# Editing a minibinder against a Streptomyces WXG100 protein

The target was a WXG100 family type VII secretion target from Streptomyces.

Target sequence: MPNISITYQDVDSAATAMRTSNETVIQPAADAAKAAVDDALANHLIMPNTGGVLTQKYTEFHTQLTELITNISSFADQFVAIKDGMIDLDEQMANNLNNPPAQ

Starting binder sequence: LLKLIKKLQKIQKGIKKMVNKERELIEEIREEIEEEEESDEETKKKAAEKLEKLMKKQGKELASLMKDEKEIKKEL

Here is the predicted structure of the unmutated complex.
């Protein structure tokens, strides 16, 4: 097996693992943490003015965290697309060497 | 390309650690509040300050992770 072929498999495996972790572990954990903060501020730590400010600030944090998590998945997809483009280019170059284009 | 993916995996691991630590700290705060639900205003104020400190610390960690993510975006 050539090192290039193993590297392409590593790209695909890593991208899949990252999307799976984001979707099944990281994003659900972030959502659970937000729910816990919301519950604490609404039901257990009732502070009329401070509670609202803390809830808003944590919501902003959660939104930014969700964007970061989503961007990681997007980059994983882009790396797979780059890998696929490299495979296509390599095939075209091999084909041209075996069947040179008419000048 | 593999170097960039390894960088991205490292950022993801950082995110996972940050989220897990946040959950643990929030659960600690909730347990303290629930045990002292009948407690005075001072205990509730301390819990709110603890939550605020957690949010500031995690915000700094998030900003660092977002900076690393922007560096990967530039390399694409």
């Amino acid at each position: 097996m050539p090192n290039i072929s193993i590297t392409y498999q590593d790209v695909d495996s890593a991208a899949t693992a990252m999307r799976t972790s984001n979707e099944t572990v990281i994003q659900p954990a972030a959502d659970a943490a937000k729910a816990a903060v919301d519950d604490a501020l609404a039901n257990h730590l009732i502070m009329p003015n401070t509670g609202g400010v803390l809830t808003q600030k944590y919501t902003e944090f959660h939104t930014q965290l969700t964007e970061l998590i989503t961007n990681i998945s997007s980059f994983a997809d882009q790396f797979v697309a780059i890998k696929d483009g490299m495979i296509d280019l390599d095939e075209q170059m091999a084909n041209n060497l075996n069947n040179p284009p008419a000048q | 390309l593999l170097k960039l993916i390894k960088k991205l995996q490292k950022i993801q691991k950082g995110i996972k650690k940050m989220v897990n630590k946040e959950r643990e700290l929030i659960e600690e705060i909730r347990e303290e509040i629930e045990e002292e639900e009948e407690s005075d205003e001072e205990t509730k104020k301390k819990a709110a300050e603890k939550l605020e400190k957690l949010m500031k610390k995690q915000g700094k960690e998030l900003a660092s992770l977002m900076k690393d993510e922007k560096e990967i975006k530039k390399e694409l």

All structures and binding outcomes described here are computational predictions, and none was measured experimentally.

## Around target Y58 and F61

The first mutant, Q58M, replaced a glutamine in the binder's second helix that lay against target F61. Predicted binding was about the same as for the starting design, which remained the incumbent. Methionine met the same ring, suggesting that a more hydrophobic flexible chain added little here.

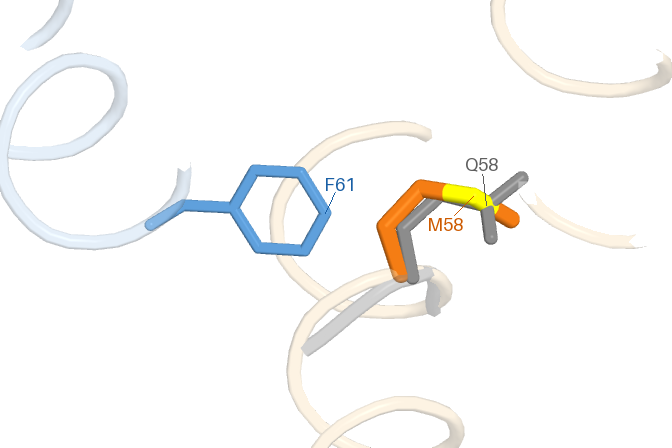
Binder edit Q58M beside target F61, with the old side chain in gray, the new one in orange and target residues in blue. Dashes in these pictures mark polar contacts in a single prediction; the description keeps to bonds found in a majority of the models.

E22S shortened a first-helix glutamate that touched target A33, Y58 and F61 and hydrogen-bonded to that tyrosine. The predicted effect was neutral, and the edit was dropped. Serine kept only the hydrogen bond, while binder M18 reached target F61, perhaps offsetting the lost packing.

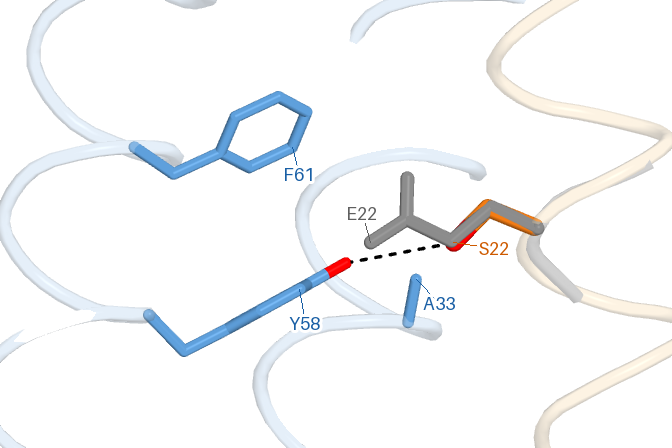
Binder edit E22S with target A33, Y58 and F61.

## Near target M18 and the neighbouring surface

L8N placed an amide in the first helix where leucine had nestled among target M18, I72, F75 and F79. This mutant was predicted to bind much more tightly and became the incumbent. Asparagine retained those neighbours and added a hydrogen bond to the backbone of target I72, a residue that binder I11 and Q12 now also touched. Burying a polar group is usually costly, but finding a backbone partner probably made it worthwhile.

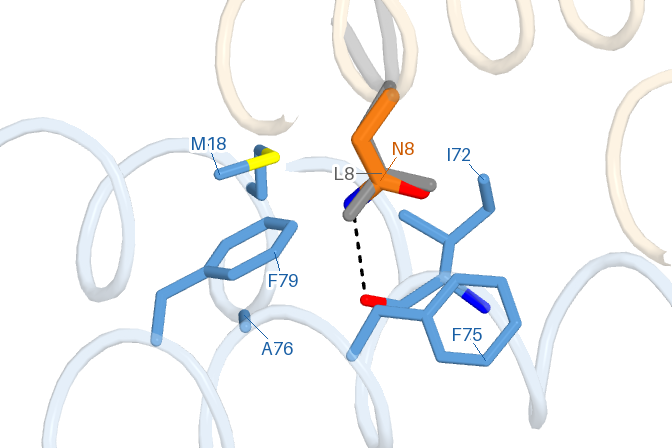
Binder edit L8N among target M18, I72, F75 and F79.

The next mutant combined Q12E+E52G+L62F. In the first helix, binder Q12 had touched target M18, I26 and I72, with hydrogen bonds to target N22 and the M18 backbone. In the second, binder E52 had grazed target L54, and binder L62 had rested against target F61, Q64, L65 and L68. The modelled interface deteriorated sharply, and all three edits were discarded. The new glutamate traded the original hydrogen bonds for one to target S21, glycine made no lasting contact, and phenylalanine kept the leucine's neighbours. Altered hydrogen bonding, a glycine-weakened helix or crowding could each have contributed, and this mutant could not separate them.

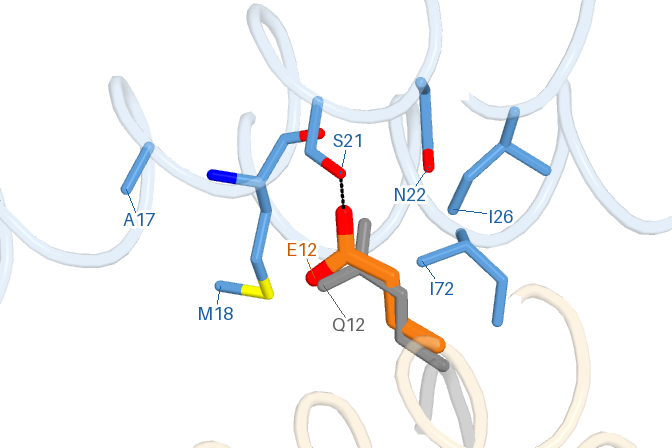
Binder edit Q12E, one of three in this mutant, near target M18, S21, N22, I26 and I72.

## Along the two binder helices

E52A removed the second-helix carboxylate at the fringe of target L54. Predicted binding held steady, so the incumbent stayed. Alanine also just brushed L54, implying that the glutamate's length and charge mattered little.

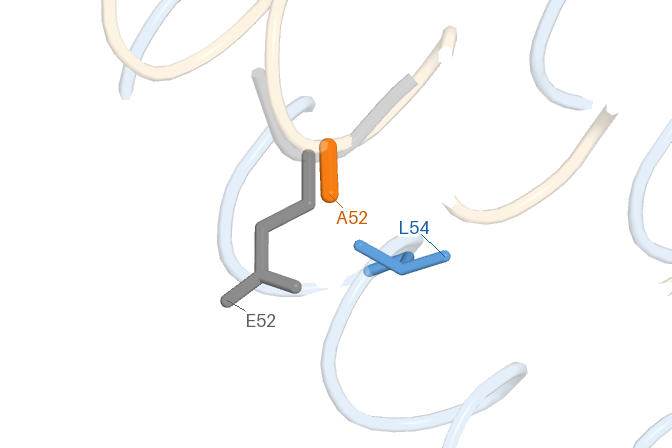
Binder edit E52A next to target L54.

L65P changed a second-helix leucine that leaned on target L68. The modelled interface was rated much as before, and the edit was not kept. Proline scarcely reached L68, and binder I15, M55 and L62 each lost some contact. Because proline also tends to disrupt helices, the contacts did not readily explain this tolerance.

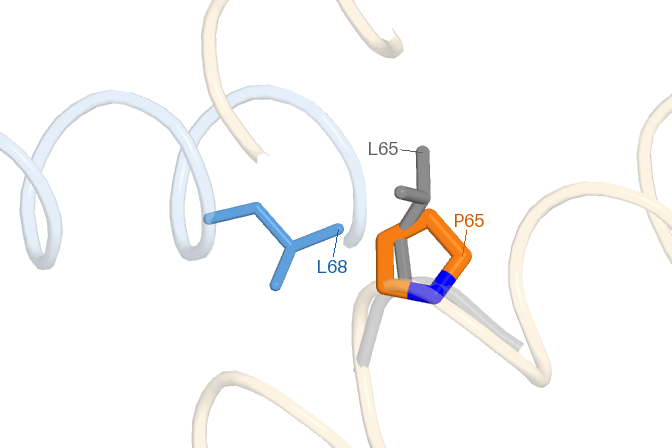
Binder edit L65P next to target L68.

Near the start of the first helix, L4Y enlarged a residue adjoining target F79. It was predicted neither to strengthen nor to weaken binding and was set aside. Tyrosine touched the same phenylalanine and found no new partner, so pairing the rings apparently offered no advantage.

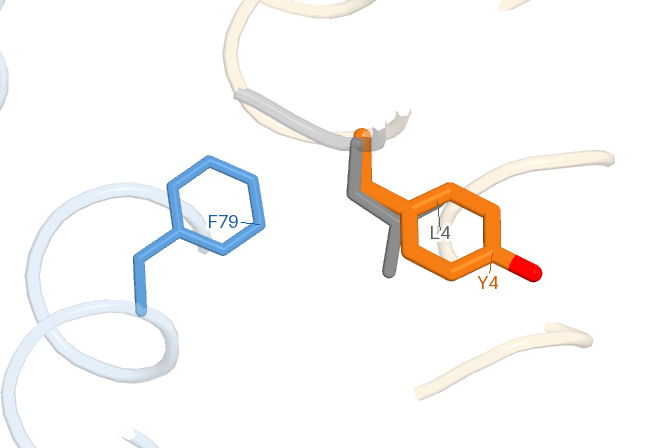
Binder edit L4Y beside target F79.

M55I substituted a branched side chain for a second-helix methionine that spanned target L54, K57 and Y58. The predicted effect was positive, and the edit joined L8N in the incumbent. Isoleucine kept target K57 and Y58, binder L51 took over the contact with target L54, and binder R30 regained a hydrogen bond to the backbone of target A36. A shorter, stiffer side chain may have let the helix settle more snugly.

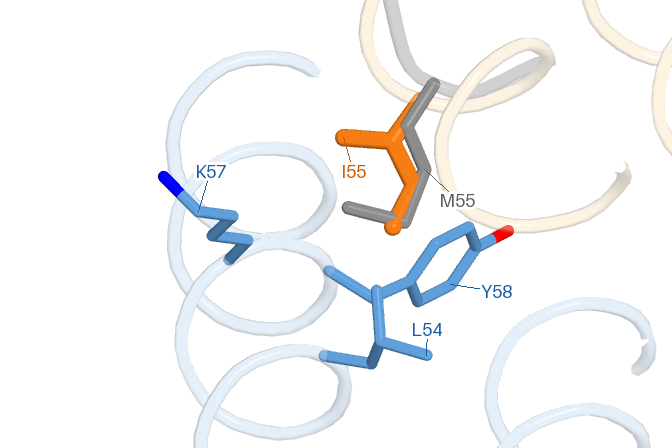
Binder edit M55I with target L54, K57 and Y58.

K16R exchanged one positive residue for another where the first helix met target I26. Predicted binding was essentially unchanged, and lysine was retained. Arginine made the same contact, probably through the hydrocarbon stem that both residues share.

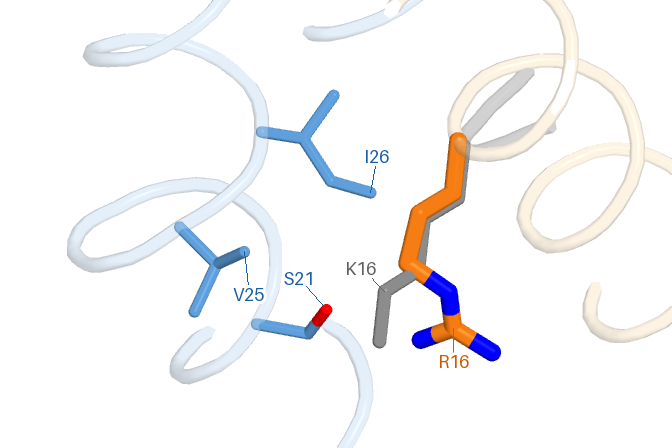
Binder edit K16R near target S21, V25 and I26.

## The hydrophobic middle and its edge

I15W introduced a large ring system at a first-helix position lodged against target L68, I69 and I72. The mutant was predicted to bind far more weakly and was rejected. No reliable bound arrangement emerged, so its contacts could not be described. Tryptophan was plausibly too large for the space that isoleucine had filled.

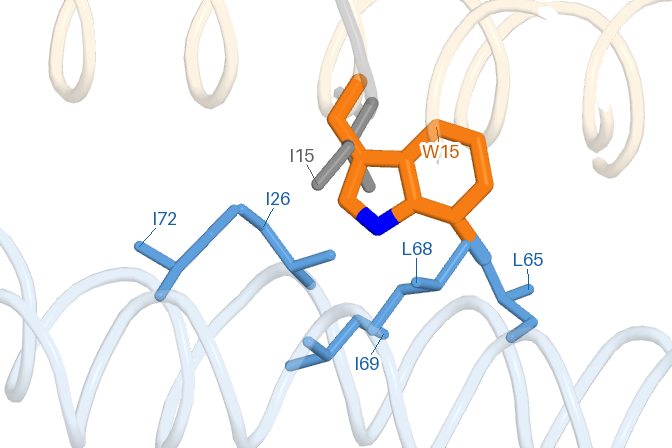
Binder edit I15W with target L65, L68, I69 and I72.

L62F was then tested alone, again replacing the second-helix leucine bordered by target F61, Q64, L65 and L68. It was predicted to weaken binding greatly, leaving the incumbent in place. Phenylalanine reached the same residues, but binder E22 lost touch with target F61 and binder R30 lost its backbone hydrogen bond. The rigid ring may have shifted the neighbouring helix. This edit could therefore have accounted for the earlier triple mutant's decline, although that did not clear the other two.

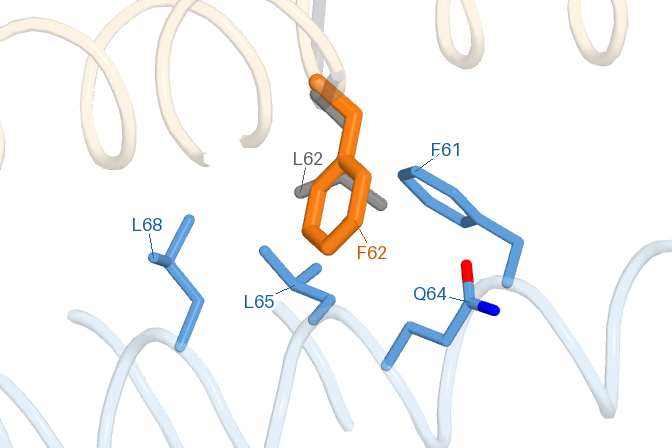
Binder edit L62F among target F61, Q64, L65 and L68.

L51V trimmed a second-helix leucine in contact with target V37, L41 and L54. The net predicted effect was negligible, and the edit was not adopted. Valine no longer reached V37, while binder K44 gained a contact with target M47 and a hydrogen bond to the backbone of target L45. Gains and losses may have cancelled.

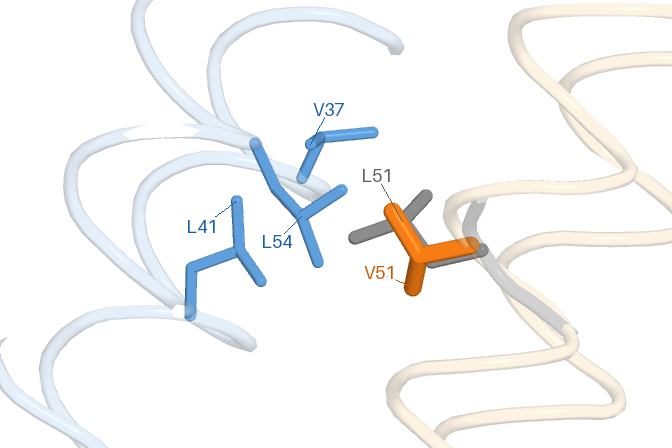
Binder edit L51V with target V37, L41 and L54.

## Beside target I72 and at the margins

I11V removed a methyl group from a first-helix residue abutting target I72. The modelled interface improved, and the edit was carried forward with L8N and M55I. Valine still touched I72, and binder M66 gained a contact with target L68, although binder R30 lost its hydrogen bond to target A36. Less bulk may have eased the fit, but the contacts offered only a partial explanation.

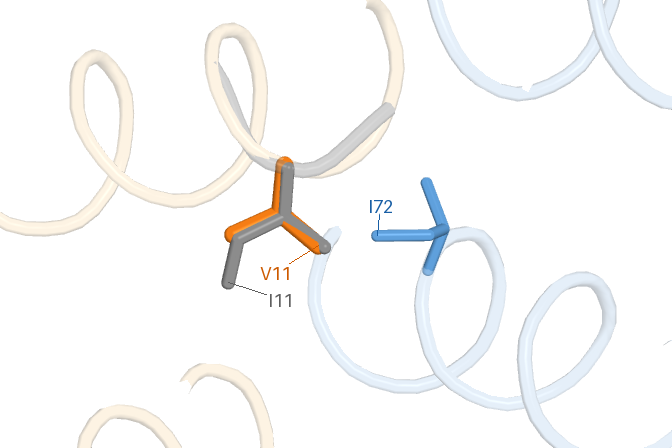
Binder edit I11V beside target I72.

A63K added a charge at a second-helix position with no persistent target contact. Predicted binding stayed level, and the incumbent was unchanged. Lysine likewise found no partner, consistent with a position facing solvent.

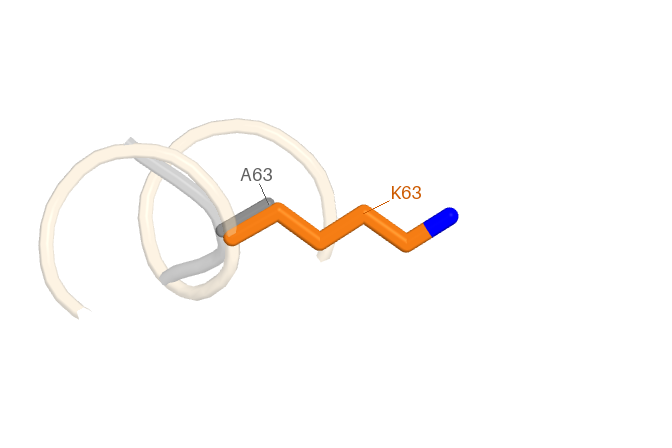
Binder edit A63K, with no target residue near enough to be drawn.

In R23K+R30L+Q58Y, the two first-helix arginines had touched target A29 and A36, respectively, and the second-helix glutamine had touched target F61. The combination was predicted to strengthen binding and became the incumbent. Binder K23 now met target A33, binder L30 covered target A36 and A40, and binder Y58 lay against target F61. Leucine may have suited the alanine-rich surface, and tyrosine may have offered aromatic packing that methionine had not, but no single edit could be credited.

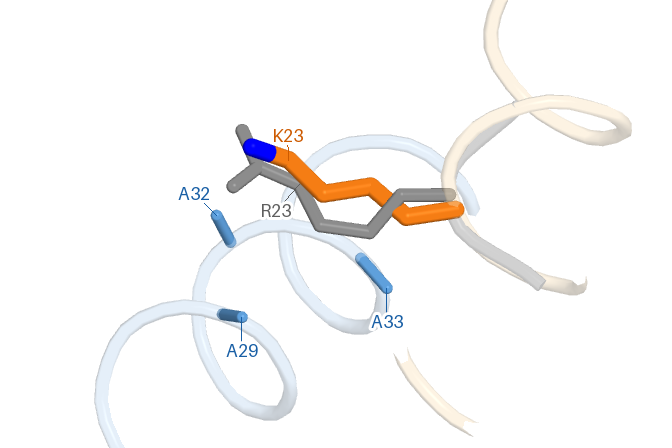
Binder edit R23K, one of three in this mutant, near target A29, A32 and A33.

Q12K replaced the first-helix glutamine that touched target M18, I26 and I72 and hydrogen-bonded to target N22 and the M18 backbone. The mutant was predicted to bind about as tightly as the incumbent and was not retained. Lysine preserved its own packing but neither hydrogen bond, suggesting that those bonds were dispensable in this setting.

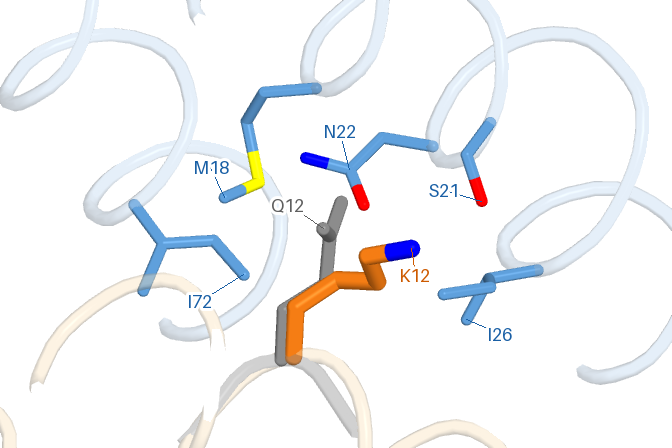
Binder edit Q12K with target M18, S21, N22, I26 and I72.

## The interface as a whole

The best design carried L8N+I11V+R23K+R30L+M55I+Q58Y. Its interface was modelled with confidence, and it was predicted to bind much more tightly than the starting design.

Final binder sequence: LLKLIKKNQKVQKGIKKMVNKEKELIEEILEEIEEEEESDEETKKKAAEKLEKLIKKYGKELASLMKDEKEIKKEL

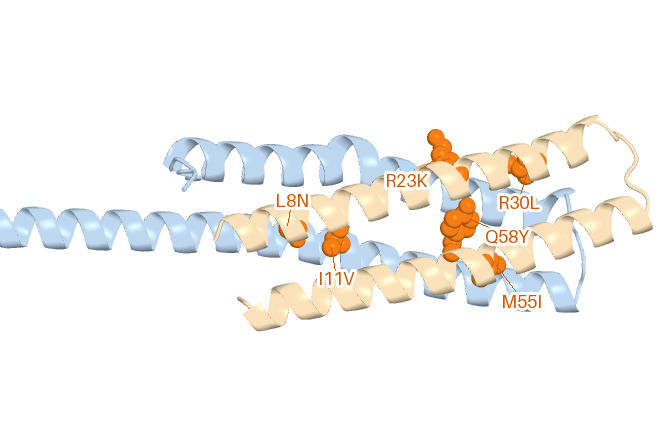
The final complex, with the target in pale blue, the binder in pale orange and side chains that differ from the start as orange spheres.

The predictions favored two helices covering a long, mostly hydrophobic target surface, with one well-placed polar group. At binder position 8, asparagine was preferred to leucine, apparently because it could bond to the backbone of target I72 while sitting among target M18, F75 and F79. Moderately sized aliphatic residues were favored in the core: valine at binder position 11 and isoleucine at 15 near target I72, isoleucine at 55 against target K57 and Y58, and leucine at 62 beside target F61. Binder K23, L30 and Y58 were supported only as a set.

Binder positions 4, 12, 16, 22, 51, 52, 63 and 65 each tolerated a single substitution without predicted gain. The changes the predictions most clearly disfavored were bulky aromatic residues in the closely fitted middle: tryptophan at binder position 15 and phenylalanine at 62.